# A nanobody against a Streptomycetaceae transcriptional regulator

The starting design is a 125-residue nanobody (VHH) that sets all three CDR loops against a largely helical surface of its target, a transcriptional regulator from Streptomycetaceae.

Target: MPYDDSGWRNFGRLGANRSPENVRGGQALGAAMEEALSRQIREGGIRSPVTTNRGLNARLNYLDSDAGRQAMADAGIDVTPRTMKKWFDGTQQPLPANKEKIDTAYWNLRTERFLNNLGAFKQHLNNRGRGTSIEIHPINQDLVDEPARRRNLMGEQAHRFLPNVRYIWDDAVDAMREGDSEKLEEIWDDVIADLDSDWGAYTYVSYVGLGA

Starting design: DVQLVESGGGLVQPGGSLRLSCAASGFIAGIRAMGWFRQAPGKEREFIGAINVFSGKTYYAVSEKGRFTISRDNSKNTLYLQMNSLRPEDTAVYYCAAATSFFQGLDDPDFYDYWGQGTLVTVSS

This is the structural model for those sequences.
């Protein structure tokens, strides 16, 4: 069978291949960073609905550029230049369907700008040198074949919390941006290397969360 | 949501060329990767290649022999597949796909969240 002489280092790998909800730790870290990035983009954006004058006008002000006009065209806005000018001047309201397209254009342009320059996201995770905490849930032991099953990894006592993780975030964010799965797994191995004698069991995980 | 619409398919003689297009609309800034797949009658969907929309890096199926080129026009949010030296074996429905999260395994159709309707390419003498 698949066990080798370094069995304790292979534990997580053996268990994780049995469950779609168990993933390699670097993949889980990447997913957690992606979720945190999406949250940062959303929370710093225009939260007022596009159906209000405040929300509409704020979006139009953001879209008042060549890139904004392109984003509006990409969202399917097809109006005369005169109508466009009236929207920006405030002398004519867009119809509801065009308000939805303005909302799409706004969120597309904002998201694109963040994804093209992740400096603010790196600063967020570095947190002025304090770093970001990582919560780790090991693989679900009920799904592990009995020869590899570890009773001490059952229940909430096997959840690990790494406060103030530092120094990895620039590289981790760059690896996430590039889709560099191998680099993310290297970073993950460095993160879990500071855990106790069971660190190899966290090579695969059921959950990774990020905290401030 | 994201909508993908392929175009450019049709009938072509062996040795010919076609350029397929895939126009993306909707919440396209959430897209992390785009790919091309094809499916011949009675066969499973086959990976052709993909592009990382951040870096522009392209990835091709190991079986691809340099006849196909993937590119993307960011200003029009359009993915292209340039197919050269076409053979009857290339006859298939060609699909564009997009993913909204980072992947391992860009060649796995299960990791793509959005799919186009497909465009038929027929290579026949």

All structures and effects on binding here are a prediction model's estimates, plausible but unmeasured. Numbering runs sequentially along each chain, not by an antibody scheme.

In CDR1, the backbones of Gly26, Ile28 and Ala29 hydrogen-bond to target Asn108, Phe27 rests on target Trp107, and Arg32 forms a salt bridge with target Glu34. Phe54 in CDR2 lies against target Leu115 and Arg177. In CDR3, Phe102 makes a backbone hydrogen bond to target Glu34 and also contacts target Met176 and Arg177.

## CDR1 and the neighboring CDR2 loop

Arg32Thr, in CDR1, ranks lower than the starting design. Besides pairing with target Glu34, the arginine lies against target Leu115. Threonine has neither the charge nor the reach, which may be why this binder cannot be placed reliably.

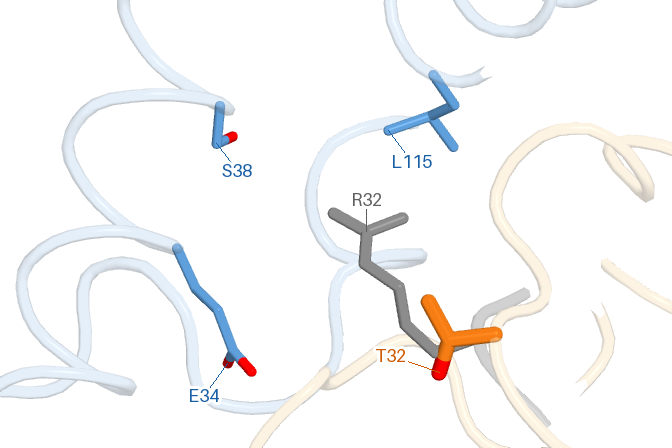
Arg32Thr, with the old side chain in gray, the new one in orange, and target Glu34, Ser38 and Leu115 in blue. Each close-up shows one of several predicted models, with close polar atoms joined by dashes; the description keeps to bonds found in a majority of the models.

Gly26Asp, also in CDR1, leaves the ranking about level. The glycine's backbone bond to target Asn108 gives way to a faint contact with target Asp74, and the pose shifts. Binder Phe27 gains contact with that aspartate and binder Ser55 and Tyr59 hydrogen-bond to target Glu178, but binder Ala29 loses its bond to target Asn108 and its contact with target Thr111. The changes seem to cancel, and the substitution is not kept.

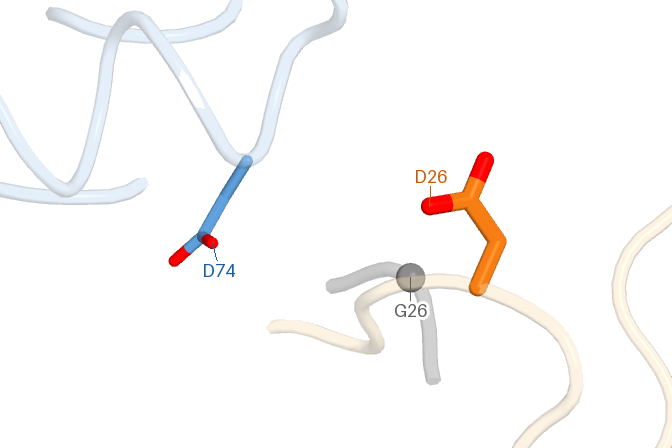
Gly26Asp near target Asp74, with the old binder laid onto the new pose.

Ser55Leu, in CDR2, is computed to be unfavorable. Serine just grazes target Glu178, whereas with leucine the binder's placement becomes uncertain. A larger, greasy side chain probably suits this acidic neighbor poorly.

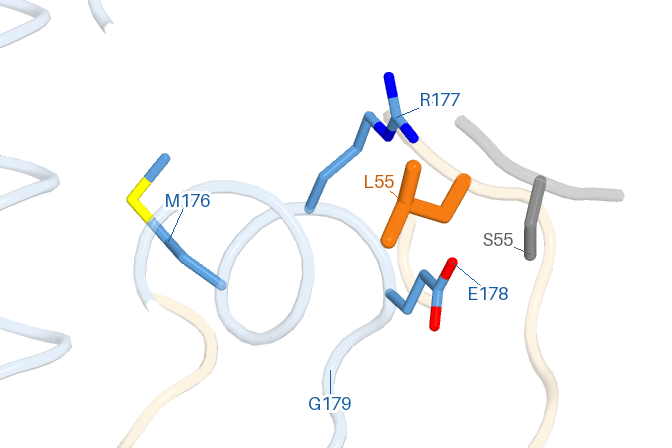
Ser55Leu with target Met176, Arg177, Glu178 and Gly179.

With Arg32Asn, the design ranks worse than the start. No dependable pose replaces the one in which arginine meets target Glu34 and Leu115. Asparagine, like threonine, is short and neutral, so polarity alone appears insufficient here.

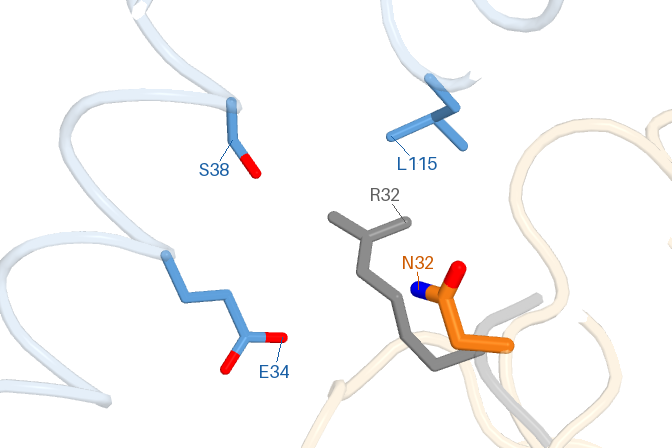
Arg32Asn with target Glu34, Ser38 and Leu115.

Ala29Thr, in CDR1, lowers the predicted affinity. Alanine nestles against target Asn108 and Thr111 while its backbone bonds to the asparagine, and the threonine version has no well-defined placement. A branched side chain may crowd a spot where the loop must approach the helix closely.

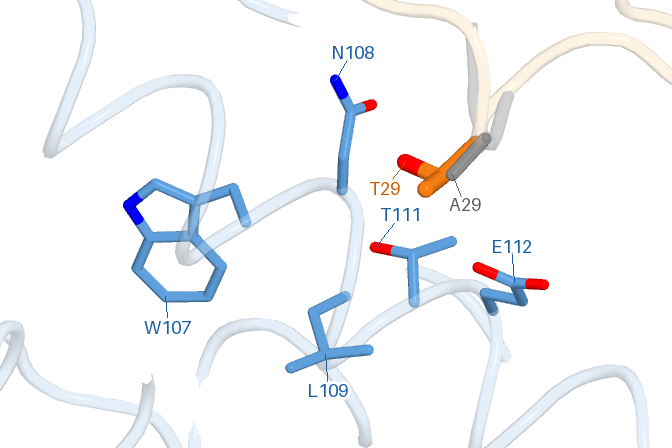
Ala29Thr laid onto the earlier design's pose, with target Trp107, Asn108, Leu109, Thr111 and Glu112.

## Along CDR3

Phe111Glu, late in the binder's CDR3, ranks higher than the start and becomes the working design. Neither side chain keeps a consistent contact with the target, yet binder Phe27 gains packing against target Asn108 and Thr111. The effect is presumably indirect, and the contacts do not reveal how it arises.

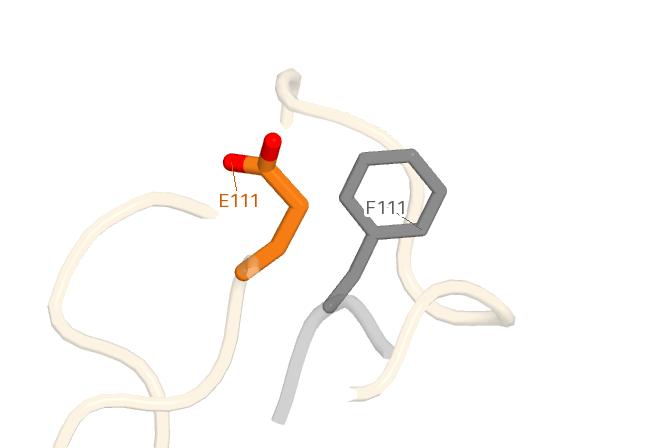
Binder Phe111Glu, with no target residue close enough to draw.

Adding Gly105Pro, also in CDR3, makes the modelled interaction stronger. Glycine has no lasting target contact and proline only brushes target Gln27, but binder Phe103 now meets target Ala31 and binder Ser55 settles against target Glu178. Proline restricts the backbone, so it may hold the loop in a useful shape. The working design is now Phe111Glu + Gly105Pro.

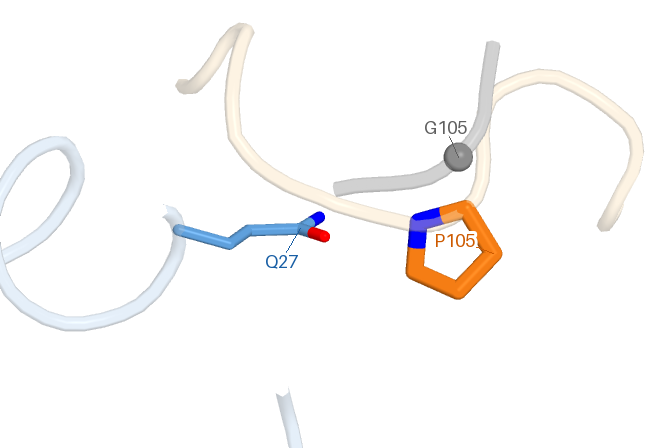
Gly105Pro beside target Gln27.

## Side chains of CDR1 and CDR2

Gly30Ser, in the binder's CDR1, ranks below the working design. Neither residue engages the target steadily, but the pose shifts, separating binder Ser55 from target Glu178 and binder Phe103 from target Gln27. Glycine may permit a backbone conformation that is harder for serine to adopt.

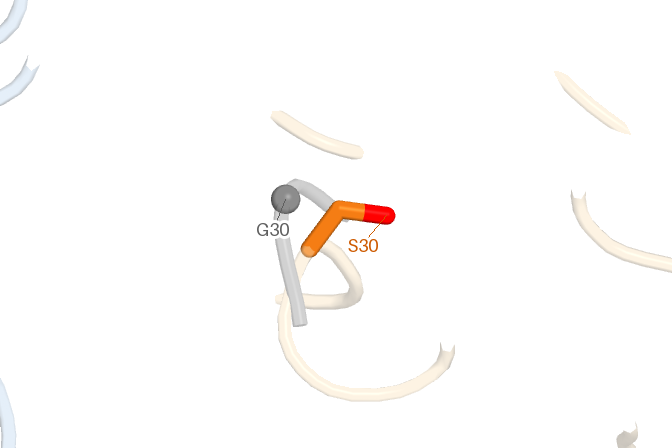
Binder Gly30Ser, with no target residue near enough to show.

Predicted affinity is far lower with Asn52Arg, in CDR2. Asparagine sits lightly beside target Arg177, Glu178 and Gly179, while arginine presses against the glycine. Binder Phe102 trades target Gly179 for Glu34 and Met176, and binder Ala29 gains target Glu112, but binder Ser55 and Phe103 lose target Glu178 and Gln27, respectively. The long side chain seems to displace its neighbors.

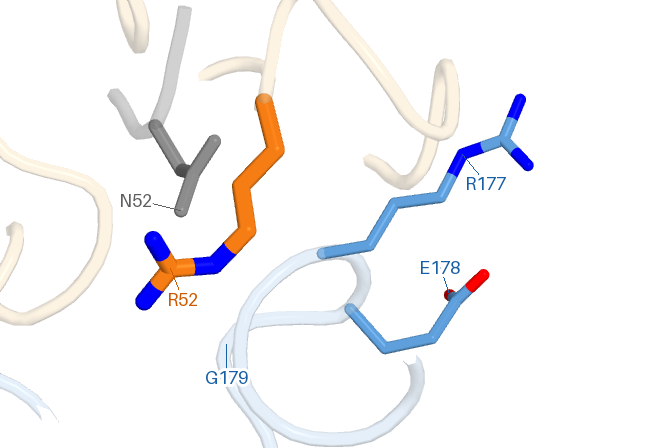
Asn52Arg with target Arg177, Glu178 and Gly179.

Arg32Met, back in CDR1, ranks far worse. In the working design, arginine only skims target Glu34, Leu37, Ser38 and Leu115, without the original salt bridge. Methionine lies against target Phe11 and Leu115, and the pose shifts: binder Phe102 gains target Met176, while binder Phe103 loses target Gln27 and Ala31. Since threonine, asparagine and methionine are all neutral, positive charge near target Glu34 may matter even without a close ion pair.

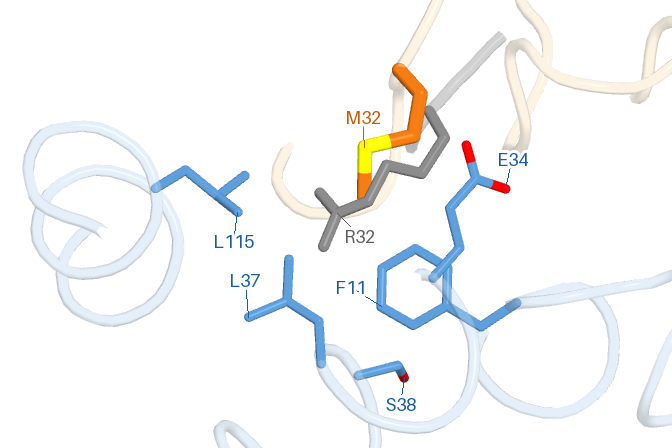
Arg32Met with target Phe11, Glu34, Leu37, Ser38 and Leu115.

Asn52Met is computed to be strongly unfavorable. Methionine turns the asparagine's light CDR2 contacts into firmer ones with target Glu178 and Gly179, and binder Ala29 gains target Glu112. However, binder Phe102 again loses target Gly179, and binder Phe103 loses target Gln27 and Ala31. A charged and a neutral replacement do similar harm, which suggests that size is the problem.

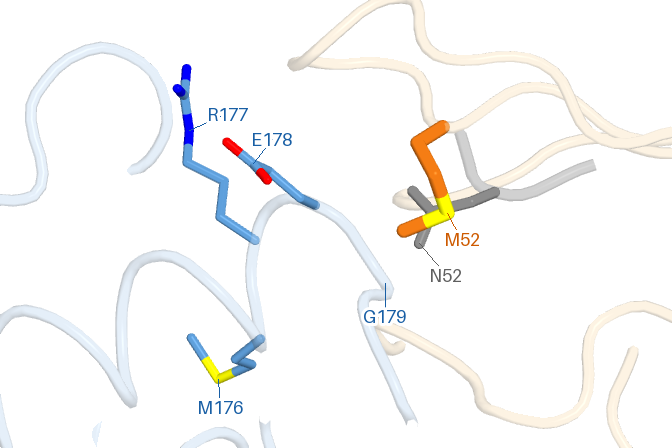
Asn52Met with target Met176, Arg177, Glu178 and Gly179.

The modelled interaction gets weaker with Phe27Trp, in CDR1. Phenylalanine contacts both target Trp107 and Asn108, while tryptophan keeps only the former. The larger ring apparently fits this stretch of helix less well.

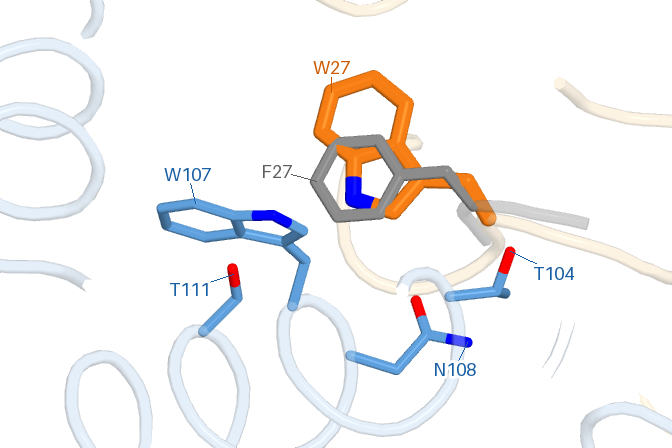
Phe27Trp with target Thr104, Trp107, Asn108 and Thr111.

## Nonpolar positions in CDR3 and CDR2

Phe103Glu, in CDR3, ranks far lower than the working design. The phenylalanine spans two target segments, touching Gln27, Gly30, Ala31 and Glu34 in one and Met176, Gly179 and Leu184 in the other. Glutamate holds no consistent contact, and the binder adopts a different pose. A negative charge is probably hard to bury in this largely nonpolar site beside target Glu34.

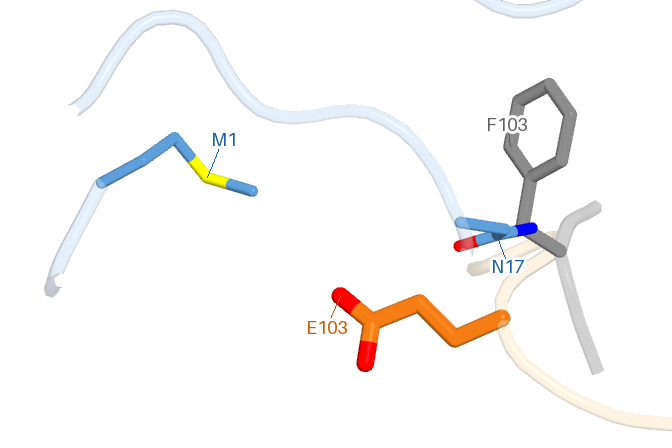
Phe103Glu with target Met1 and Asn17, the old binder laid onto the new pose.

Pro105Leu, in the same loop, lowers predicted affinity sharply. Both residues merely brush target Gln27, but binder Phe102 moves its packing from target Gly179 to Glu34, which binder Phe103 loses. With glycine and leucine both ranking below proline, backbone restraint is a likelier explanation than hydrophobic contact.

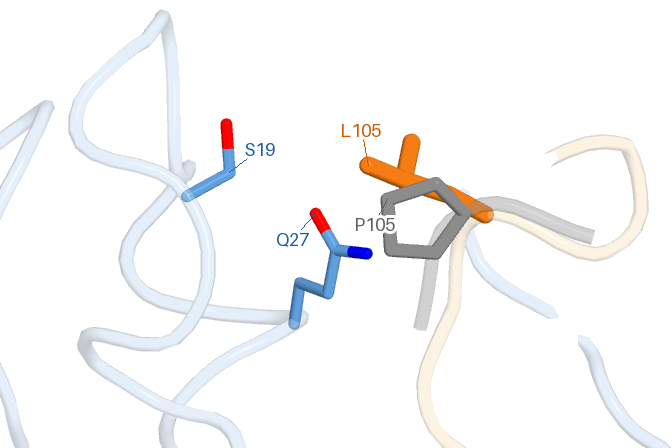
Pro105Leu with target Ser19 and Gln27.

Phe54Leu, in CDR2, ranks better and joins the working design. Leucine keeps the phenylalanine's contacts with target Leu115 and Arg177 and adds a backbone hydrogen bond to the arginine. The pose shifts, and binder Phe103 gives up target Gln27. The smaller side chain may let the CDR2 backbone come closer while still covering the nonpolar surface.

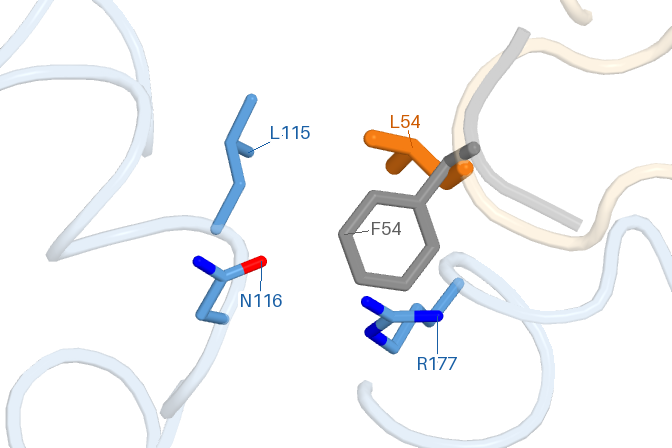
Phe54Leu with target Leu115, Asn116 and Arg177.

## The whole interface

The best design overall is Phe54Leu + Gly105Pro + Phe111Glu. It ranks far higher than the start, and its interface is predicted with confidence.

Final design: DVQLVESGGGLVQPGGSLRLSCAASGFIAGIRAMGWFRQAPGKEREFIGAINVLSGKTYYAVSEKGRFTISRDNSKNTLYLQMNSLRPEDTAVYYCAAATSFFQPLDDPDEYDYWGQGTLVTVSS

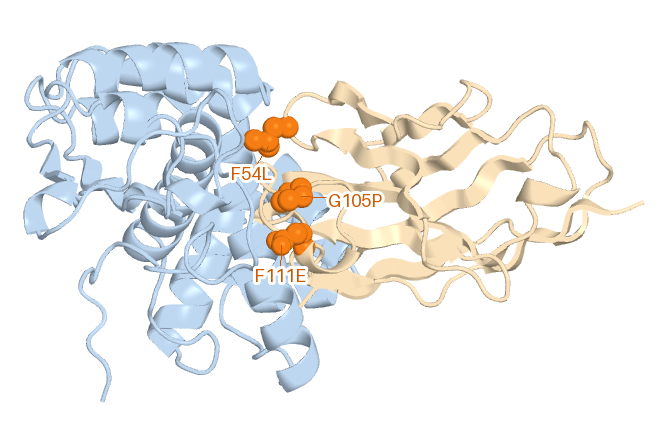
The final complex, with the target in pale blue, the binder in pale orange and the side chains that differ from the start as orange spheres.

Against this target, the predictions favor a CDR1 whose backbone bonds to target Asn108 at binder positions 26, 28 and 29. That loop does best with phenylalanine at 27 against target Trp107, a small alanine at 29, glycine at 30 and arginine at 32 beside target Leu115.

In CDR2, they favor leucine at 54 against target Leu115 and Arg177, flanked by the compact, polar Asn52 and Ser55. In CDR3, Ser101 and the Phe102 backbone hydrogen-bond to target Glu34, while the Phe103 ring fills the site lined by target Gly30, Ala31, Glu34, Met176 and Leu184. Binder Pro105 and Glu111 appear to help indirectly.

The predictions argue against extra bulk at binder positions 27, 29, 30, 52 and 55, a neutral residue at 32, an acid at 103 and loss of the proline at 105. They also favor judging a substitution by the whole interface, since a new local contact can come with the loss of those that CDR3 already makes.